Scientist: The target is the archaeal 30S ribosomal protein S9: MSSSSMMELYPGARKTARAVAVISEGKGRVWINNTPLEIIEPEVARYIILTPLILAGDARDKVDLKVKVEGGGVIGQALASAIAIARALTGYAKGKREVKDHPLPKNVREEIKKRIIEYDRHLLIGDPRQKEPKKFGGPGARRRRQKSYR

The starting binder is: DKKLAKLIAKFLPKMMKALAKYIEEYAEKIEEGDDDDEDEEEEFKEGVSVMLKRIARHMKLLAKYLYNQ

Structure prediction before any mutation:
């Protein structure tokens, strides 16, 4: 990124996966790690990522989105990317200051935010659940180490 | 409202097809021999769970639109 460019970054996370989205005025193009969304595999990951874009409706066609994601598995990365995209579309988590230079007007961003919250609020606020570490000894060890004190 | 419902109706069958393909591909992997990797199985279960929830939410939104007509 050049020193003359200022871009707002919108983070998303799921378990160990971390994503960052950048939104700009455009024609509805979306890239995940430099891969167009339309060819992402498996298809379930594609539709997981696509959900906030569906909820954006016509506004999707007025913006471009670039997402960088790392960590976790394929499904976790798709979920983290979806959260990052949802936050980028709405300008979410900018704190209390006004969002400047966002390609979507405030009224459009608020409408998208309302749709997303009604659909699944975790797309904006994330899911703080952390996957428990694997236990030693494989599957059988879990049954021998029951938490039965209650 | 109505525009959103049309988009949801457009993508719902595509999501169902994608989920079915995901399940078939995993089943084929099991049939080819050995896929008892706990991490891969957990990722598959998560993918199925997320997609089922998303499909259900799409269905609820579509039903809501139909009741408001």
């Amino acid at each position: 990124m050049s020193s003359s460019s200022m871009m707002e970054l919108y983070p998303g996370a799921r378990k160990t996966a971390r994503a960052v989205a950048v939104i700009s005025e455009g024609k509805g193009r979306v890239w995940i790690n430099n891969t167009p969304l339309e060819i992402i595999e498996p298809e379930v990951a594609r539709y997981i990522i696509l959900t906030p874009l569906i909820l954006a409706g016509d506004a999707r066609d007025k913006v471009d989105l670039k997402v960088k994601v790392e960590g976790g598995g394929v499904i976790g990365q798709a979920l983290a990317s979806a959260i990052a995209i949802a936050r980028a579309l709405t300008g979410y988590a900018k704190g209390k200051r006004e969002v400047k230079d966002h390609p979507l007007p405030k009224n459009v961003r608020e409408e998208i935010k309302k749709r997303i919250i009604e659909y699944d609020r975790h797309l904006l606020i994330g899911d703080p659940r952390q996957k428990e570490p694997k236990k030693f000894g494989g599957p059988g060890a879990r049954r021998r180490r029951q938490k039965s004190y209650r | 409202d109505k525009k959103l419902a049309k988009l949801i109706a457009k993508f719902l069958p595509k999501m169902m097809k994608a989920l079915a393909k995901y399940i078939e591909e995993y089943a084929e992997k099991i049939e080819e021999g050995d896929d008892d990797d706990e991490d891969e199985e957990e990722e598959f279960k998560e993918g199925v769970s997320v997609m089922l929830k998303r499909i259900a939410r799409h269905m609820k939104l579509l039903a809501k639109y139909l009741y408001n007509q």

Colleague: All structures and binding outcomes here are computed, and none has been checked by experiment.

Scientist: How does H58->S, in the binder's second helix, change affinity for the target?

Colleague: It probably raises it. Histidine both packs against target Y119 and hydrogen-bonds to it. Serine keeps just the bond, while binder M51 gains contact with target I48. The smaller side chain may let the helix settle closer. This variant becomes the incumbent.

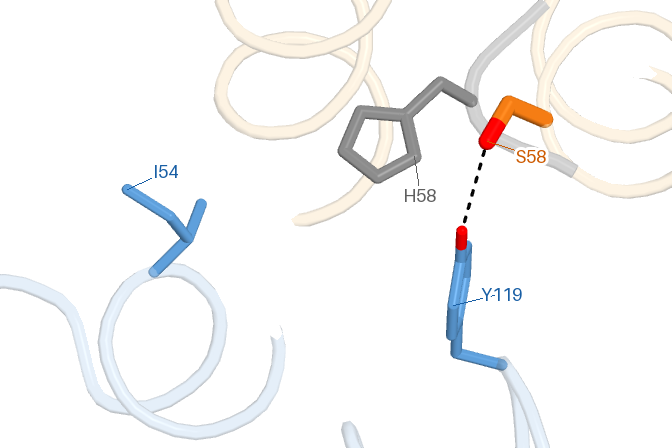
H58->S beside target I54 and Y119, with the old side chain gray, the new one orange and target residues blue. These views use one predicted model apiece and draw its polar contacts as dashes; the text goes by what most predictions agree on, which may be fewer bonds.

Scientist: Is the E46->Q variant, also in the second helix, going to bind worse?

Colleague: No, about equally in the prediction, so the incumbent stays. Glutamine gives up the salt bridges to target R14 and K15 but still rests on I75. That suggests the charge is dispensable.

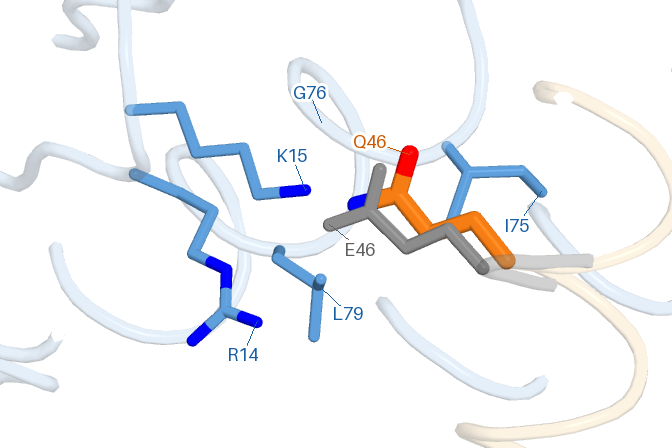
E46->Q with target R14, K15 and I75.

Scientist: Any binding benefit from F11->I, L19->A and Y22->L in the first helix, plus R57->F in the second?

Colleague: None. The set is a large predicted liability. Binder F11 spans target Y47, L50, T51 and I54, whereas isoleucine reaches only I54. Position 22 loses target P42, position 19 loses a marginal contact with V44, and phenylalanine at 57 cannot donate arginine's hydrogen bond to the Y119 backbone. Losing the broad ring at 11 is a plausible cause, though the mutations can't be separated.

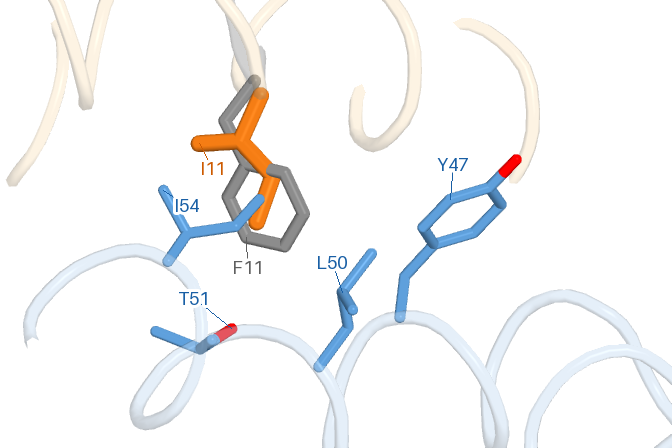
F11->I with target Y47, L50, T51 and I54.

Scientist: What do E43->Q and G47->L, in the second helix, do to affinity?

Colleague: They probably lower it. Binder E43 lies against target G73, V74 and I75 and hydrogen-bonds to the backbone of the last two. A carboxylate suits the exposed backbone NH groups at the start of a helix. Glutamine keeps only the I75 packing. Leucine adds packing on target V44 and I75, but binder M51 loses V44, so crowding may contribute too.

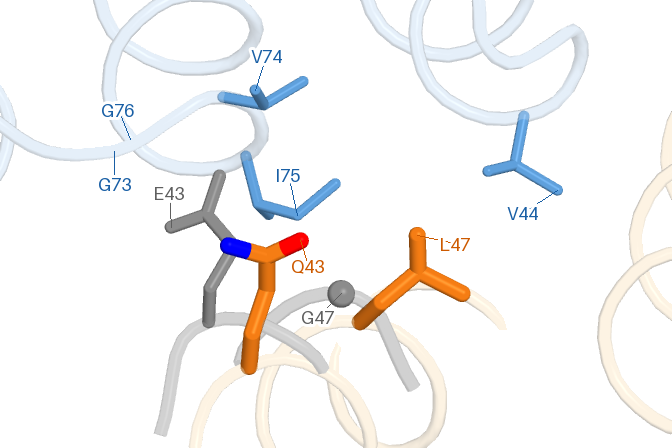
E43->Q and G47->L with target V44, G73, V74 and I75.

Scientist: Will a variant with E43->Y and E46->T bind worse?

Colleague: Yes, far worse by prediction. Tyrosine contacts only target G73 and makes neither backbone bond. Threonine stays on I75 without the salt bridges. Since E46->Q sheds those bridges harmlessly, I suspect position 43 more.

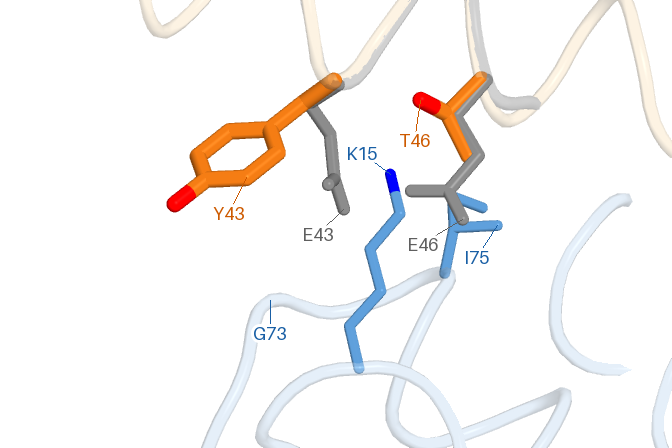
E43->Y and E46->T near target K15, G73 and I75, with the old binder overlaid on the new pose.

Scientist: Is anything gained from L7->R in the first helix with R54->L in the second?

Colleague: Yes, a predicted benefit, and both are carried forward. Binder L7 only grazes the target, whereas arginine lies against G57 and forms a salt bridge with D58. At 54, leucine trades hydrogen bonds to target T51 and the I48 backbone for nonpolar packing on I48, and keeps its contacts with Y119. Each seems suited to its surroundings, but either could account for the gain.

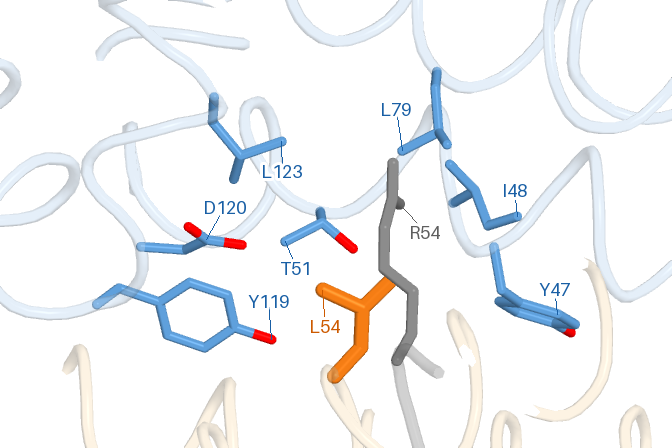
R54->L with target I48, T51 and Y119.

Scientist: How does D39->E, in the second helix, affect affinity?

Colleague: It probably leaves it unchanged. Neither acidic side chain holds a contact with the target, and the incumbent stays.

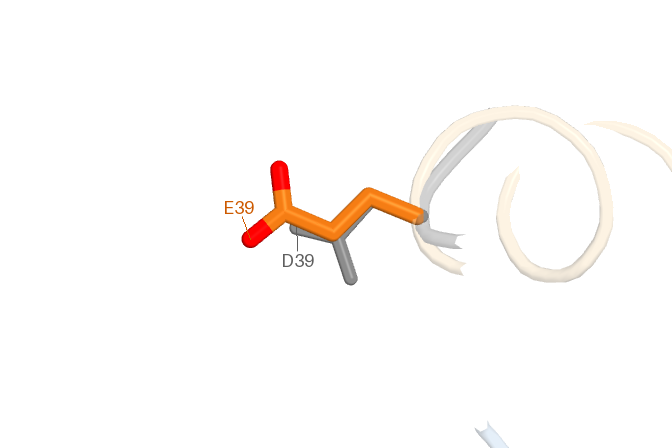
D39->E, with the old binder overlaid on the new pose and no target residue near enough to draw.

Scientist: Does the variant with A18->V in the first helix and D34->E in the loop bind worse?

Colleague: No, it is expected to bind about equally. Valine meets the same target residues as alanine, E43, V44 and Y47, and position 34 stays off the interface. Binder Y22 loses target P42 and binder M51 loses I48, at no evident net cost. Neither mutation is kept.

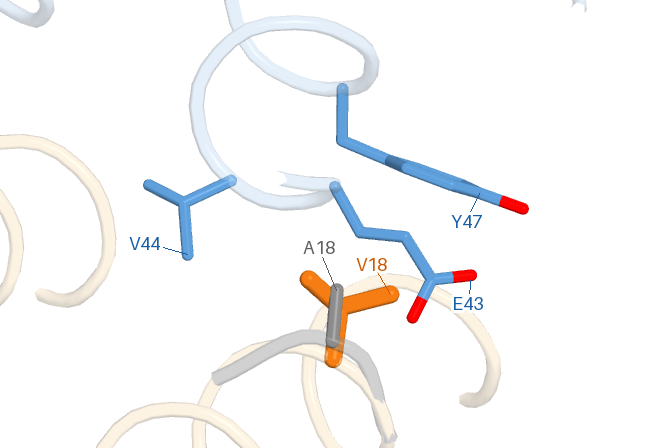
A18->V with target E43, V44 and Y47.

Scientist: Any benefit from K21->Y in the first helix and K64->N in the second?

Colleague: No benefit and no harm predicted. Tyrosine loses a faint contact with target E43, and asparagine loses the salt bridge to target E118. That bridge appears to contribute little, as is common for solvent-exposed charge pairs.

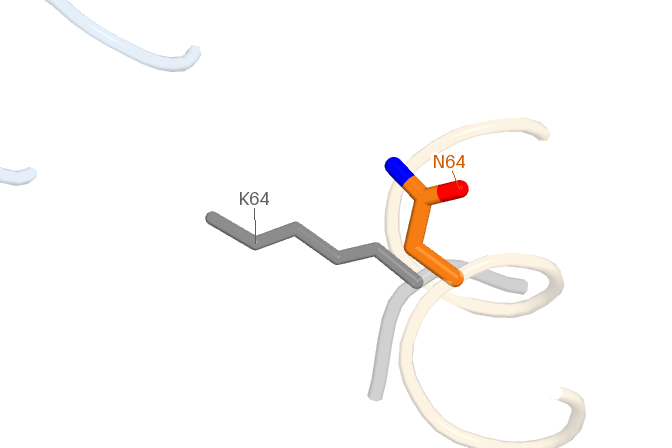
K64->N, with the old binder overlaid on the new pose and no target residue close enough to show.

Scientist: How do K3->M, near the binder's N-terminus, and K64->R change affinity?

Colleague: Probably not appreciably. The salt bridges to target D58 and E118 both go, even though arginine keeps the charge at 64. Binder R7 also pairs with D58, which may make K3 redundant.

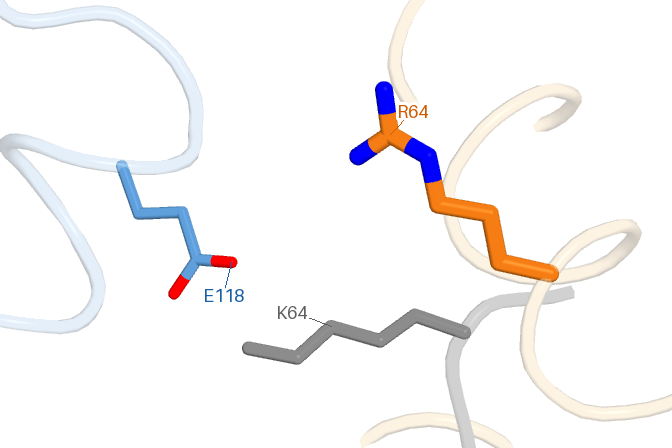
K64->R with target E118.

Scientist: Is a variant with D1->W at the binder's tip and R7->Y going to bind worse?

Colleague: Yes, the predicted drop is large. Binder D1 forms a salt bridge with target R115, despite sitting near the like-charged E111, while tryptophan finds no lasting contact. Tyrosine at 7 stays on target G57 but replaces the salt bridge to D58 with a hydrogen bond. Two charge pairs vanish at this end, and either loss could matter.

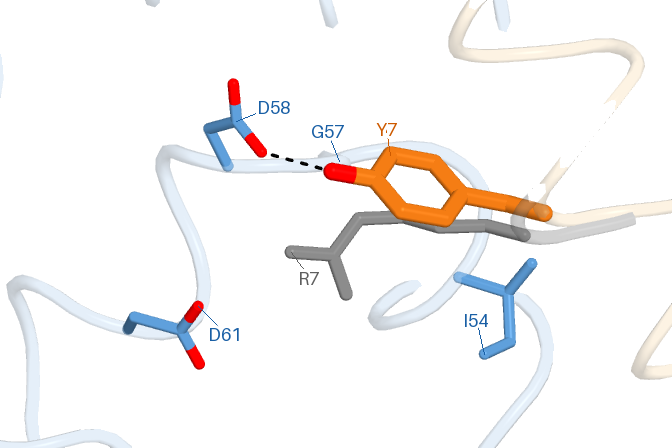
R7->Y with target I54, G57 and D58.

Scientist: Does Y22->F, in the first helix, offer any benefit?

Colleague: Neither benefit nor harm is predicted. The ring still covers target V44 and loses P42, so the hydroxyl and that contact both look optional. The incumbent keeps tyrosine.

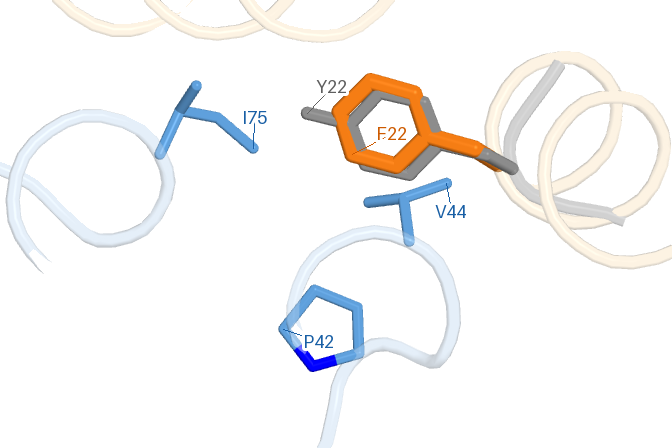
Y22->F with target P42, V44 and I75.

Scientist: What happens to affinity with E43->H and R57->Q?

Colleague: It probably falls. Histidine only skims target G73 and I75, without glutamate's backbone bonds. Glutamine still leans on target Y119 but loses the hydrogen bond to its backbone. Two anchors on the second helix weaken together, so I can't divide the blame.

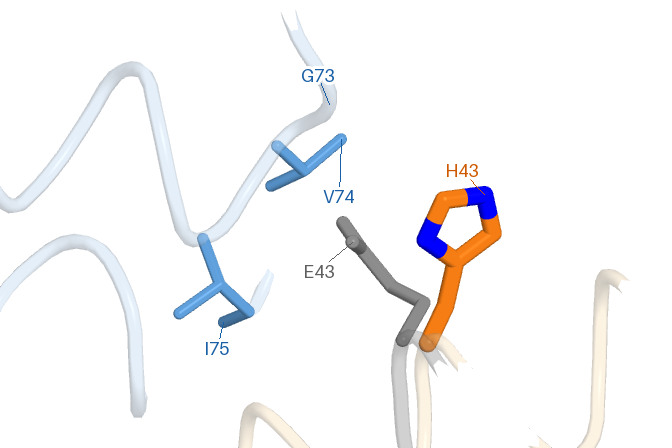
E43->H with target G73, V74 and I75.

Scientist: Take M15->L, A18->V and E24->A in the first helix, with K53->R in the second. Does that variant bind worse?

Colleague: No, it is predicted to bind better, and it becomes the incumbent with all four mutations. Binder K53 hardly reaches target D120, whereas arginine packs against it, forms a salt bridge and hydrogen-bonds to H122. L15 and V18 keep their predecessors' contacts around target Y47, and position 24 stays off the interface. Binder K21 also gains a bridge to target E43, while K3 loses its bridge to D58. Arginine's branched head, able to engage two partners, is the likeliest explanation, though it isn't tested alone.

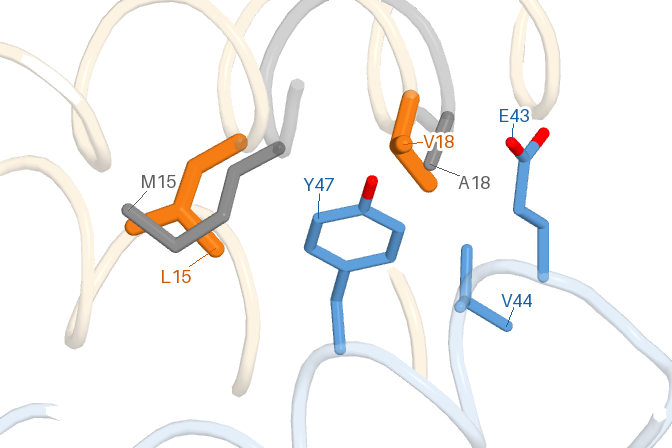
A18->V and M15->L with target E43, V44 and Y47.

Scientist: Any binding benefit from K21->R?

Colleague: None expected, and no harm. Either positive side chain pairs with target E43, so lysine stays.

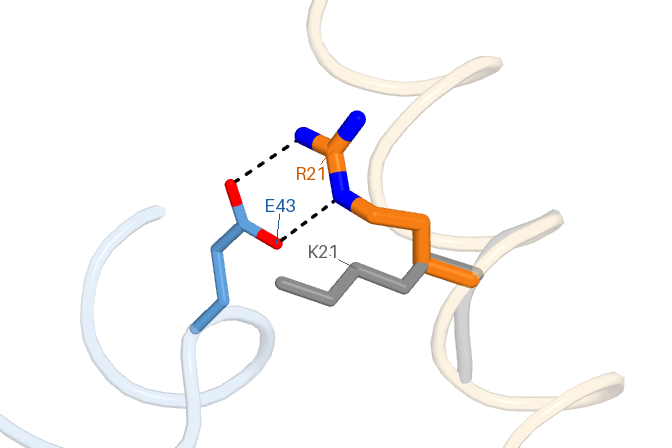
K21->R with target E43, the old binder overlaid on the new pose.

Scientist: How do L4->S, F11->Q and K14->F in the first helix, plus E43->L, change affinity?

Colleague: They probably lower it sharply. Serine abandons target L55 and R115. Glutamine at 11 retains only a trace of contact with target I54, while position 14 still packs on Y47. Leucine at 43 touches target I75, but its side chain cannot hydrogen-bond. Polar groups now face nonpolar patches and a nonpolar group faces a polar site, so several mismatches may add up.

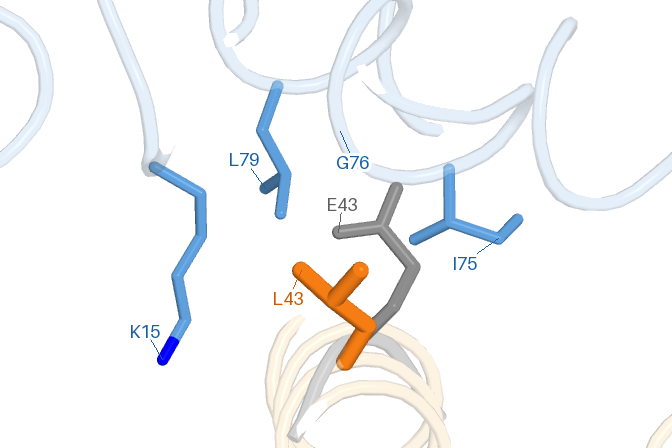
E43->L with target K15, I75 and L79, the old binder overlaid on the new pose.

Scientist: Will the variant with K3->R, E43->P, L54->R and S58->A bind worse?

Colleague: Yes, much worse in the model. Proline loses the backbone bonds to target V74 and I75 and may distort the binder's helix. Alanine loses serine's hydrogen bond to target Y119. R3 bridges to target D58 and R54 regains its bonds to T51 and the I48 backbone, but the set still falls well short.

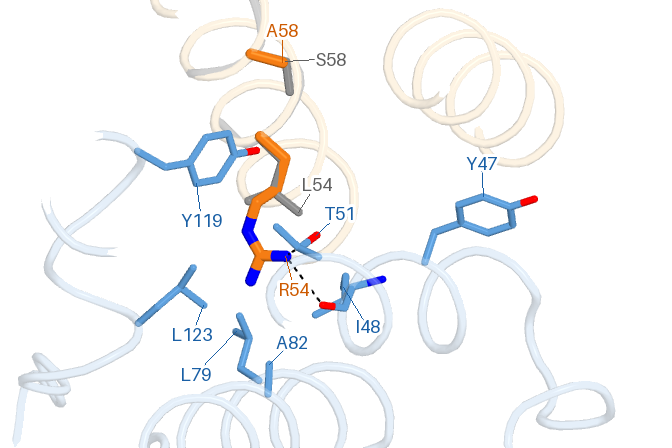
L54->R and S58->A with target I48, T51 and Y119.

Scientist: Is there a benefit from L4->M with K21->R?

Colleague: No predicted benefit, and no harm. Methionine covers target L55 and R115 as leucine does, and arginine keeps the bridge to target E43. Binder K3 picks up target D58, and binder L54 and L61 pack on Y119, without displacing the incumbent.

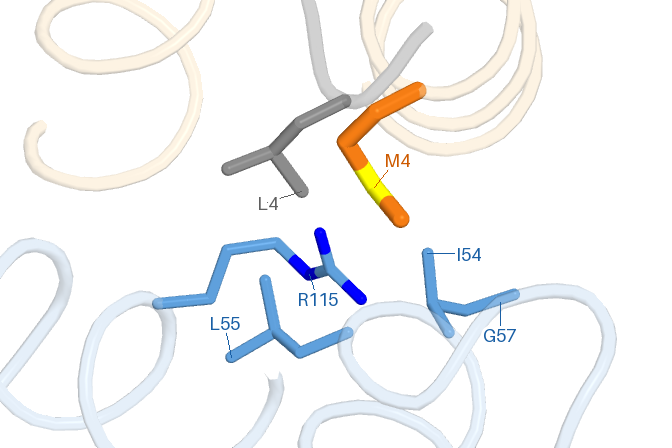
L4->M with target L55 and R115.

Scientist: Which design is best overall?

Colleague: The incumbent carrying L7->R, M15->L, A18->V, E24->A, K53->R, R54->L and H58->S. It is predicted to bind far better than the start, with a confidently modelled interface. Its sequence is: DKKLAKRIAKFLPKLMKVLAKYIAEYAEKIEEGDDDDEDEEEEFKEGVSVMLRLIARSMKLLAKYLYNQ

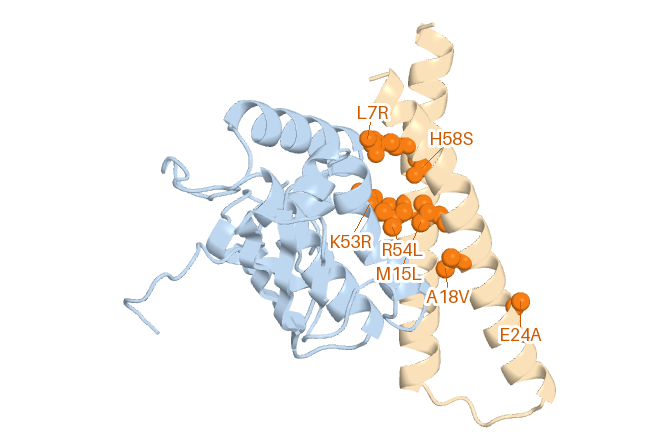
The final complex, with the target pale blue, the binder pale orange and side chains that differ from the start as orange spheres.

Scientist: So what does this target want from a binder?

Colleague: The predictions favor a nonpolar center with well-placed polar anchors. On the binder's first helix, that means leucine or methionine at 4 against target L55, phenylalanine at 11 across Y47, L50, T51 and I54, and nonpolar residues at 15 and 18 beside Y47. On the second, V50, M51 and L54 cover target V44, I48 and L79.

The favored anchors are glutamate at binder 43 for the backbone of target V74 and I75, arginine at 7 for D58, and arginine at 53 for D120 and H122. Binder R57 and a small serine at 58 both hydrogen-bond to target Y119. The charges at binder 3, 21, 46 and 64 look negotiable.

Above all, the predictions argue against replacing binder E43, since every variant that does so fares worse, although always alongside other mutations. With the same caveat, they disfavor giving up the ring at 11, replacing R57, or swapping D1 and R7 together for aromatics.